Designing a nanobody against the toxin RelE

The nanobody covered a largely helical surface of the addiction module toxin RelE, where acidic and nonpolar side chains lie beside a strand. It was 120 residues long and used all three CDR loops to reach that surface. All structures and outcomes here were computed, and none was measured at the bench.

Target sequence: MSYKIETIPVFDKQVKKLSKKHTSFKDDLTELALSLNEVPTQGIPLGNDCYKIRMAITSKGKGKSKGARLITHIYFSGEIIYMLYVFDKSEIENISPKKIKELLSYISR

Starting nanobody: QVQLQESGGGLVQAGGSLRLSCAASGSIGPIYLMGWYRQAPGKQRELVAHSLRRSSPYYADSVKGRFTISRDNAKNTVYLQMNSLKPEDTAVYYCNAKTAPDLRDFQSYWGQGTQVTVSS

Co-folded model of the target and the binder:
């Protein structure tokens, strides 16, 4: 059983930014997305069926703790994983609950 | 578009070894995942192992410690070294490759399958 991946425009903008900055980023994200396709619930729960997942940025030569964070929302009944946001941990310390609610408003349901 | 050529199946006695190979051709973009599934008669197809380009491989619990997946990214070829084979490993083994032209649209390709038979 595999979940479909969906994105929102805010996420797509972040992917473009990070891909320009880090040569490995798009490949690293794609590998994590394939893992999520097989195992959708990963990372630390944030409430509202959202999760924060640590991801290495391979071209930085650092581990997952110094890499990126991916914010997902899982729509279990529809078997969809929404990729809401991704950020470099070195540039942003954390993401606020208010920001998460804002990101969720982009999902039309 | 992506064609998969499998080889290495056959008949072996319990405790023996086999090495499966699968070469992919025709891909325009990267093949992010290559792996092996198996299907025994009357059973559902199950994941055996998969290899990503950079991350650690995955193994099903039933084969962990006995099977080793490896990958040559330059040749788009995946290998499955199967050691300490048991009769319950008897199945048709299918190569699988996944591409990702878009994060929202993974494409999956399958080989024709190669029979592995383990006699007691």
């Amino acid at each position: 059983m595999s979940y479909k991946i969906e994105t929102i425009p805010v996420f797509d903008k972040q992917v473009k930014k990070l891909s320009k900055k880090h040569t490995s980023f798009k490949d690293d994200l794609t590998e994590l997305a394939l893992s999520l396709n097989e195992v959708p619930t990963q990372g630390i729960p944030l409430g509202n069926d959202c999760y924060k997942i640590r991801m290495a940025i391979t071209s930085k030569g650092k581990g997952k703790s110094k890499g990126a964070r991916l914010i997902t929302h899982i729509y279990f009944s529809g078997e969809i994983i929404y990729m809401l946001y991704v950020f470099d941990k070195s540039e942003i310390e954390n993401i606020s609950p208010k920001k998460i609610k804002e990101l969720l408003s982009y999902i039309s349901r | 578009q992506v064609q998969l050529q499998e080889s290495g199946g056959g008949l072996v006695q319990a405790g023996g070894s086999l090495r499966l190979s699968c070469a992919a051709s025709g891909s325009i973009g990267p093949i992010y995942l290559m792996g092996w599934y198996r299907q025994a008669p009357g059973k559902q197809r199950e994941l055996v192992a998969h290899s990503l380009r950079r991350s650690s491989p995955y193994y099903a619990d039933s084969v962990k410690g006995r099977f080793t997946i490896s990958r040559d990214n330059a040749k788009n070829t995946v290998y499955l070294q199967m050691n300490s084979l048991k009769p319950e490993d008897t199945a048709v083994y299918y190569c699988n490759a996944k591409t990702a032209p878009d994060l929202r649209d993974f494409q999956s390709y399958w080989g024709q399958g190669t029979q592995v038979t383990v006699s007691s």

Numbering is sequential along each chain rather than by an antibody scheme. Mutated residues are the nanobody's, and the partners they touch are RelE's. Each candidate was built on the current lead, initially the starting nanobody, and compared with it.

Let's talk about isoleucine in place of Leu52, histidine in place of Arg104 and glutamine in place of Phe106. Leu52 had touched Glu31, Arg104 Thr7, and Phe106 Ile5, Ala33, Leu34 and Asn37. The combination hurt predicted binding. No reliable pose emerged, so the loss of the Phe106 ring is only a possible cause.

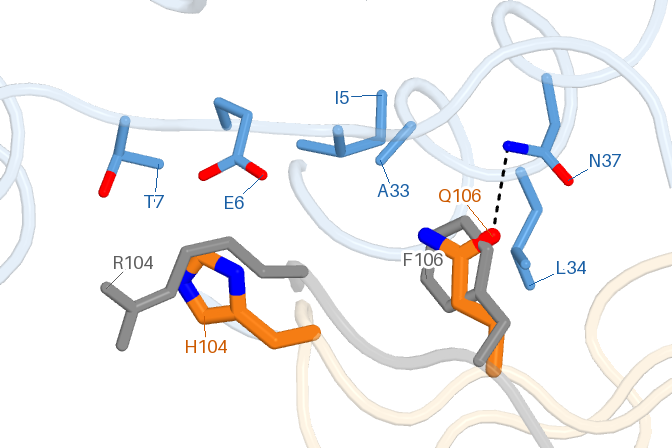
Glutamine in place of Phe106 and histidine in place of Arg104 near RelE's Ile5, Thr7 and Leu34, with old side chains gray, new ones orange and target residues blue. Here and below, any dashes link polar atoms that lie close in one sampled model; the text counts only contacts that most of the models share.

With tyrosine in place of Leu52, the CDR2 residue resting on Glu31, modelled binding was essentially unaltered. The ring lay against Glu31 too, apparently doing the same job, and leucine stayed.

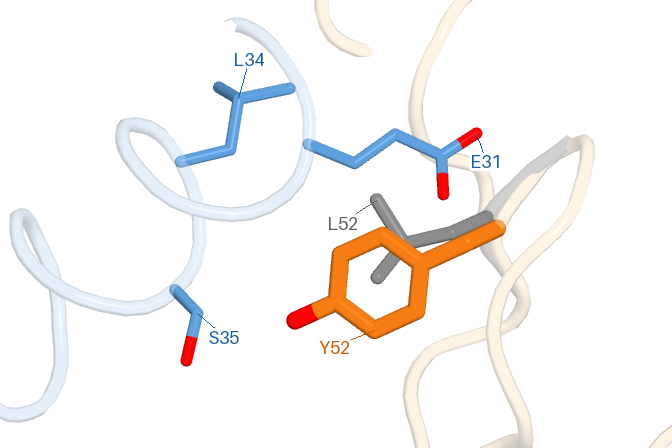
Tyrosine in place of Leu52, near RelE's Glu31, Leu34 and Ser35.

Next came asparagine in place of Leu52, phenylalanine in place of Leu103 and glutamine in place of Arg104. Leu103 had touched Leu29 and Thr30, and the other two Glu31 and Thr7. Predicted binding was weaker than the current lead's. Without a dependable structure, the cause remained unclear.

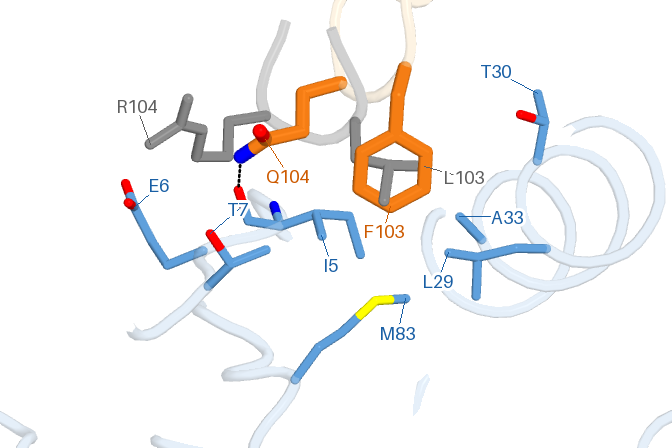
Phenylalanine in place of Leu103 and glutamine in place of Arg104, near RelE's Thr7, Leu29 and Thr30.

Another candidate bore glutamate in place of Arg54, threonine in place of Ser55 and glycine in place of Ala100. Arg54 had formed salt bridges with Asp27 and Asp28, Ser55 had hydrogen-bonded to Glu31, and Ala100 had grazed Thr30. It underperformed the current lead in the prediction. Its placement was uncertain, though repulsion between glutamate and the aspartates is plausible.

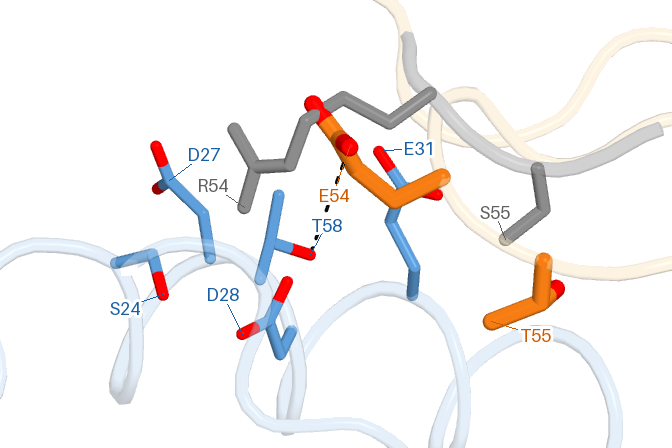
Glutamate in place of Arg54 and threonine in place of Ser55, near RelE's Asp27, Asp28 and Glu31.

With histidine in place of Ala100, which had only brushed Thr30, the computed interface was likely worse. The ring may have lacked room, but there was no trustworthy pose to check.

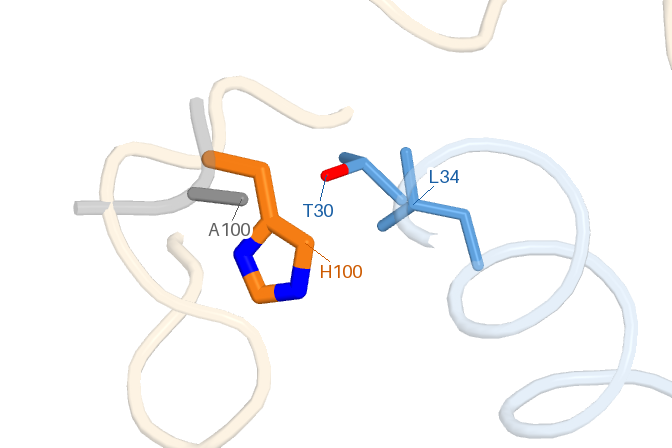
Histidine in place of Ala100, near RelE's Thr30 and Leu34.

For asparagine in place of Arg104, the CDR3 residue lying against Thr7, estimated affinity was close to the current lead's. Asparagine hardly reached Ile5. The nanobody's Tyr32 gained contact with Glu31, while its Arg54 lost the Asp27 bridge and its Leu103 left Thr30. Arginine seemed dispensable at 104.

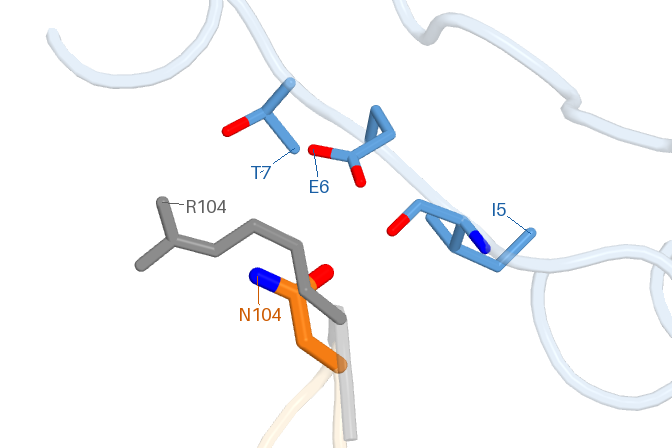
Asparagine in place of Arg104, near RelE's Ile5, Glu6 and Thr7.

Consider histidine in place of Arg53, lysine in place of Arg54 and proline in place of Leu103. Both arginines had made backbone hydrogen bonds to Glu31, Arg54 had bridged the aspartates, and Leu103 had touched Leu29 and Thr30. Predicted binding suffered. The complex was too uncertain to interpret, although proline might have distorted CDR3.

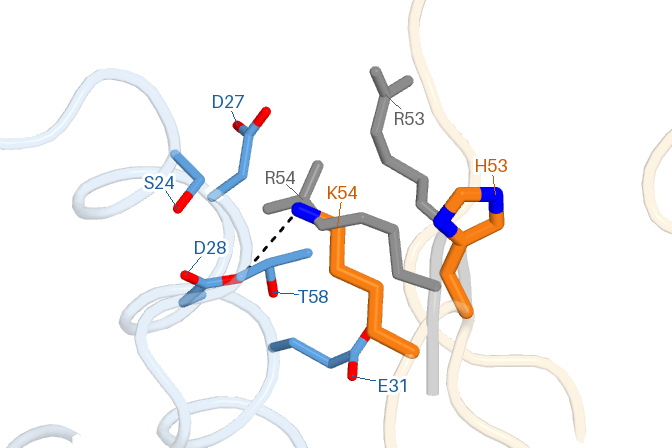
Lysine in place of Arg54 and histidine in place of Arg53, near RelE's Asp27, Asp28 and Glu31.

Lysine in place of Leu33, lysine in place of Leu52 and histidine in place of Lys98 came together. Leu33 and Lys98 had touched Leu34, Leu52 had touched Glu31, and Lys98 had paired with Glu38. Modelled binding was severely impaired, with no convincing pose. Losing both nonpolar packing and a salt bridge could account for that.

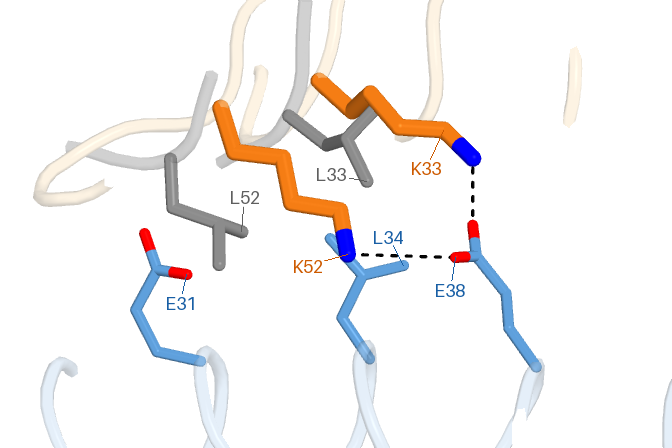
Lysines in place of Leu52 and Leu33, near RelE's Glu31, Leu34 and Glu38.

The next candidate had aspartate in place of Leu33, a CDR1 contact for Leu34, and its predicted binding was on par with the current lead's. Aspartate only skimmed Leu34. The nanobody's Phe106 picked up Met1, and its Ser55 lost a backbone hydrogen bond to Glu31. These contacts don't clearly explain why the charge was tolerated.

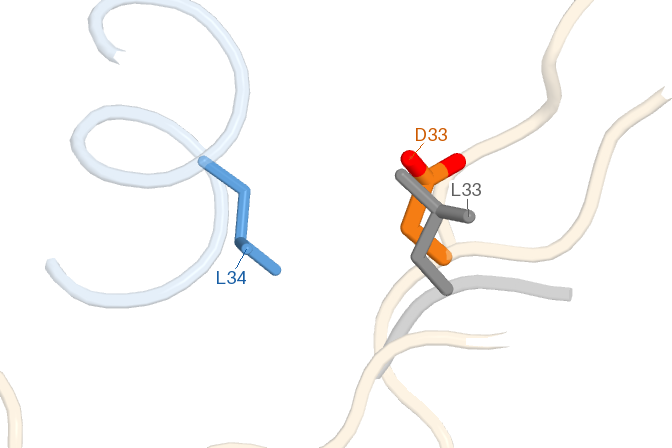
Aspartate in place of Leu33, beside RelE's Leu34.

The binder bearing glutamine in place of Arg104, Thr7's neighbor, was predicted to perform like the current lead. Glutamine hydrogen-bonded to Glu6, and the nanobody's His50 met Ser35 as its Leu103 left Thr30. It looked like an even trade, so the starting design remained.

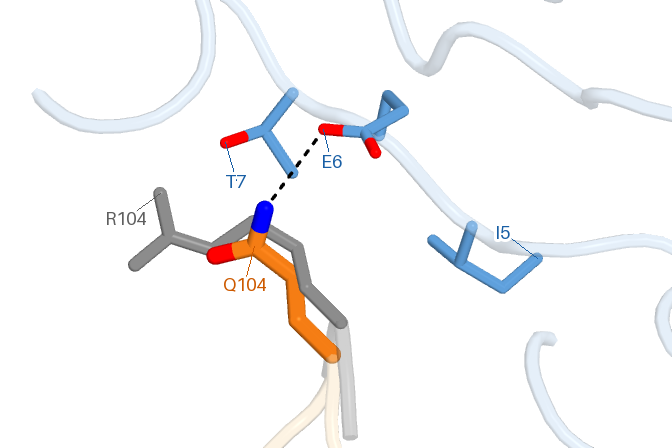
Glutamine in place of Arg104, near RelE's Ile5, Glu6 and Thr7.

Histidine in place of Tyr32 changed a CDR1 residue that had hydrogen-bonded to Asp27 and leaned on Asp27, Thr30 and Leu34. The computed interface was likely better, and this became the current lead. Histidine kept the hydrogen bond and the Thr30 and Leu34 contacts. Elsewhere on the nanobody, His50 reached Ser35, Arg54 hydrogen-bonded to Thr58 and Ala100 met Leu34, though Leu103 lost Thr30. The smaller ring may have let neighboring loops settle closer.

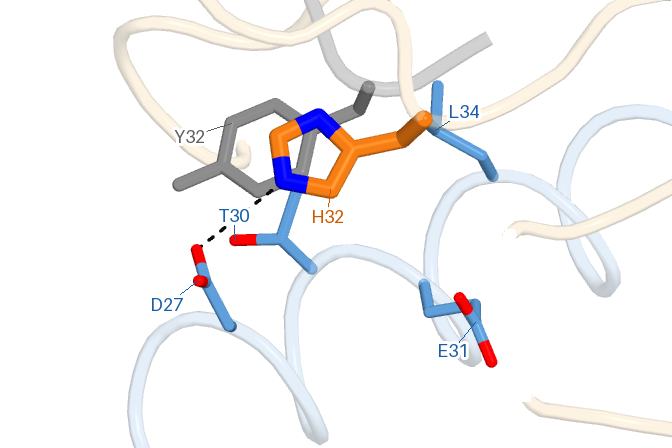
Histidine in place of Tyr32, near RelE's Asp27, Thr30 and Leu34.

With arginine in place of Leu52, which had rested on Glu31, estimated affinity was lower than the current lead's. Arginine hydrogen-bonded to Ser35 and Gln42, but the nanobody's Ser55 lost its bonds to Glu31 and its Leu33 lost contact with Glu38. Reaching new partners seemingly disturbed more useful ones.

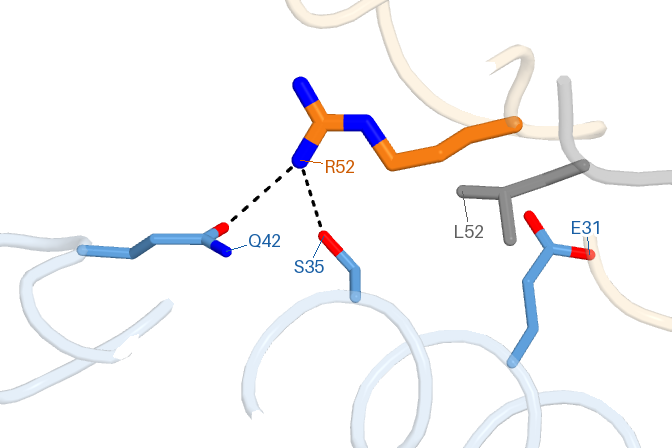
Arginine in place of Leu52, near RelE's Glu31, Ser35 and Gln42.

Now take lysine in place of Arg54, which in the current lead bridged Asp28 and hydrogen-bonded to Glu31 and Thr58. It helped predicted binding and was carried forward. Lysine kept those bonds, lay against Glu31 and bridged Asp27 as well, so its compact charged tip probably fitted between the aspartates in this setting.

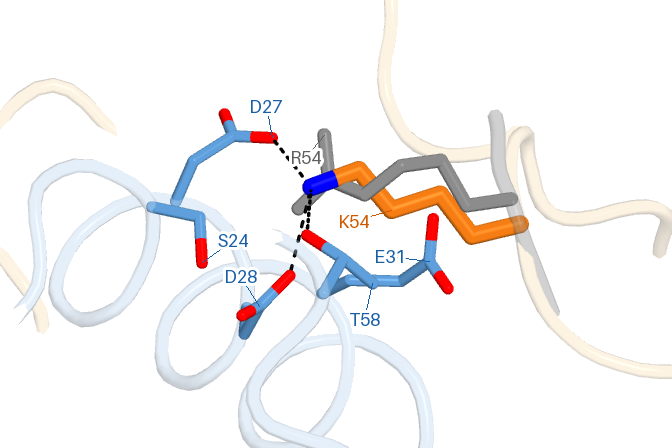
Lysine in place of Arg54, near RelE's Asp27, Asp28, Glu31 and Thr58.

Then came lysine in place of His32, arginine in place of Lys54 and phenylalanine in place of Arg104. His32 had hydrogen-bonded to Asp27, Lys54 had bridged both aspartates, and Arg104 had hydrogen-bonded to Thr7. Modelled binding improved, and all three mutations were kept. Lys32 now formed the Asp27 salt bridge while Arg54 held Asp28. Phe104 nestled among Ile5, Thr7, Phe11, Leu29, Ala33 and Met83, a mostly hydrophobic pocket between helices and strands. Burying a ring there should be favorable, but its share of the gain wasn't isolated.

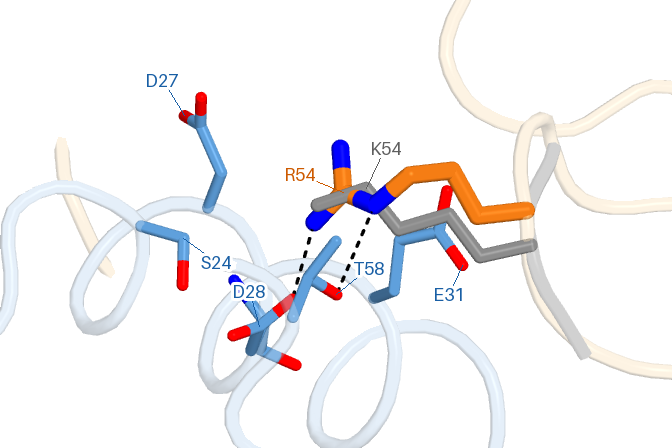
Arginine in place of Lys54, near RelE's Asp27, Asp28 and Glu31.

The following candidate carried phenylalanine in place of Leu103, arginine in place of Phe104 and tyrosine in place of Phe106. The old residues had covered Leu29 and Thr30, the pocket, and the patch around Ala33, respectively. Predicted binding was weaker. The nanobody shifted, with Phe103 entering part of the pocket, Arg104 bonding to Thr7 and Asp12, and Tyr106 keeping only Leu34 and Asn37. Its Leu33, Tyr37 and Leu47 all lost packing against Glu38, which may have outweighed the new contacts.

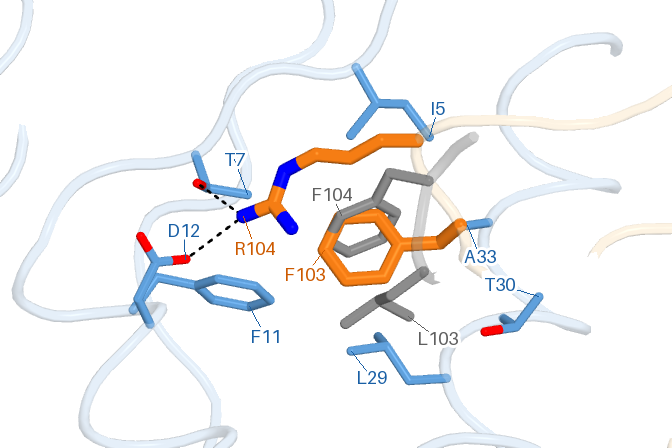
Phenylalanine in place of Leu103 and arginine in place of Phe104, near RelE's Ile5, Thr7, Asp12 and Leu29.

The binder bearing only phenylalanine in place of Leu103, the contact for Leu29 and Thr30, was predicted to underperform the current lead. The ring kept Leu29 but traded Thr30 for Val15 and Lys26. With the nanobody's Phe104 occupying the pocket, a second ring perhaps had to accept a poorer site.

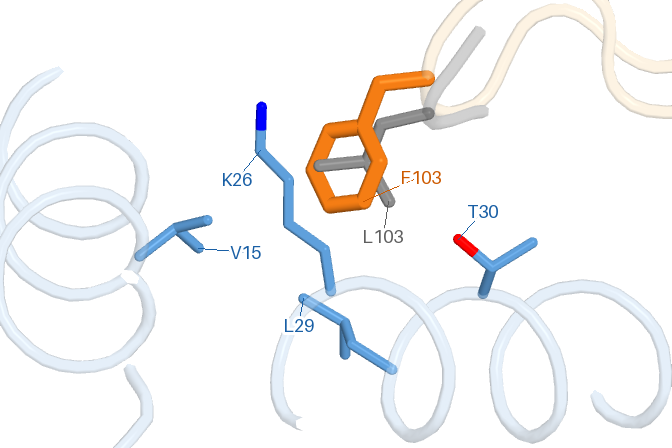
Phenylalanine in place of Leu103, near RelE's Val15, Lys26, Leu29 and Thr30.

Glycine in place of Leu33 was combined with tyrosine in place of Lys98 and isoleucine in place of Phe106. Leu33 had touched Leu34 and Glu38, Lys98 had bonded to Asn37 and Glu38, and Phe106 had spanned Ile5, Ala33, Leu34 and Asn37. The computed interface was likely far worse. Glycine made no stable contact, tyrosine reduced the Glu38 salt bridge to a hydrogen bond, and isoleucine reached only Ala33 and Leu34. The nanobody's Lys32 also lost its Asp27 bridge, and these losses probably added up.

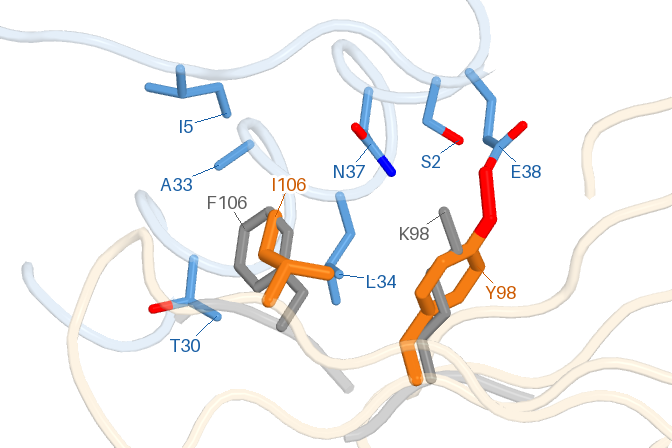
Isoleucine in place of Phe106 and tyrosine in place of Lys98, near RelE's Ile5, Leu34, Asn37 and Glu38.

For asparagine in place of Leu52, which by then touched both Glu31 and Leu34, estimated affinity was much lower. Asparagine hydrogen-bonded to Glu31 but left Leu34. At RelE's Glu38, packing from the nanobody's Leu33 and Leu47 and a hydrogen bond from its His50 disappeared. Leucine's nonpolar bulk apparently supported that whole side of the interface.

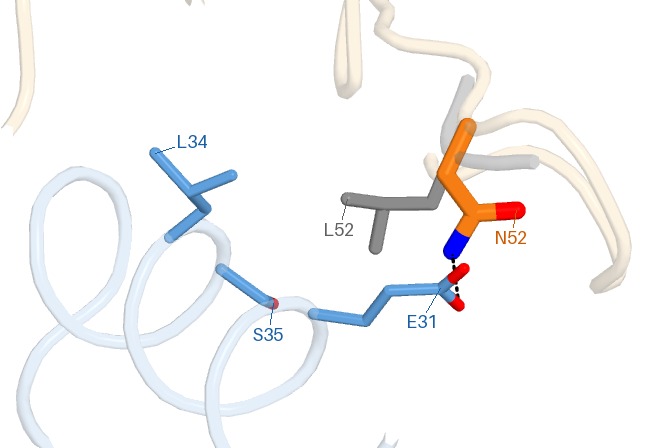
Asparagine in place of Leu52, near RelE's Glu31, Leu34 and Ser35.

The best design overall had lysine in place of Tyr32 and phenylalanine in place of Arg104, with position 54 back at its original arginine. Its predicted binding was far better than the starting nanobody's, with moderate confidence in the modelled interface.

Final nanobody: QVQLQESGGGLVQAGGSLRLSCAASGSIGPIKLMGWYRQAPGKQRELVAHSLRRSSPYYADSVKGRFTISRDNAKNTVYLQMNSLKPEDTAVYYCNAKTAPDLFDFQSYWGQGTQVTVSS

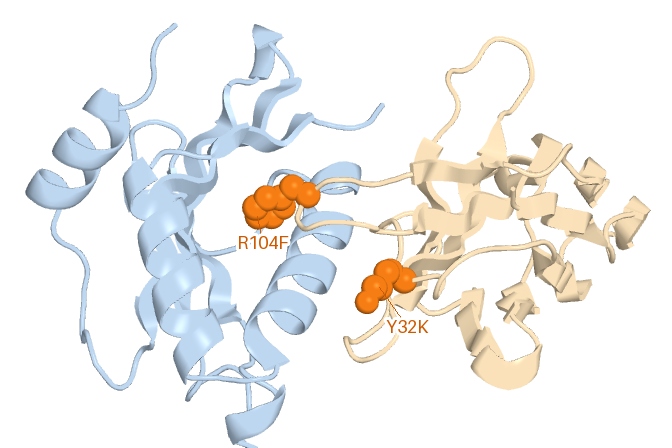
The final complex, with RelE pale blue, the nanobody pale orange and the side chains that differ from the start as orange spheres.

For this surface, the predictions favor positive side chains at nanobody positions 32, 54 and 98, facing RelE's Asp27, Asp28 and Glu38, with binder residues 53 to 55 hydrogen-bonding to Glu31. In CDR3 they favor leucine at 103, phenylalanine at 104 in the hydrophobic pocket, and phenylalanine at 106 over Ala33 and Leu34. The evidence for Lys32, Lys98, Phe104 and Phe106 comes from contacts and combined mutations only. Binder position 52 prefers a side chain that packs, such as leucine or, in the starting background, tyrosine, while the nanobody's Leu33, Tyr37, Leu47 and His50 surround RelE's Glu38.

The predictions argue against asparagine or arginine at binder position 52, histidine at 100 and phenylalanine at 103. More broadly, they discourage gaining a hydrogen bond at the expense of packing around RelE's Leu34 and Glu38.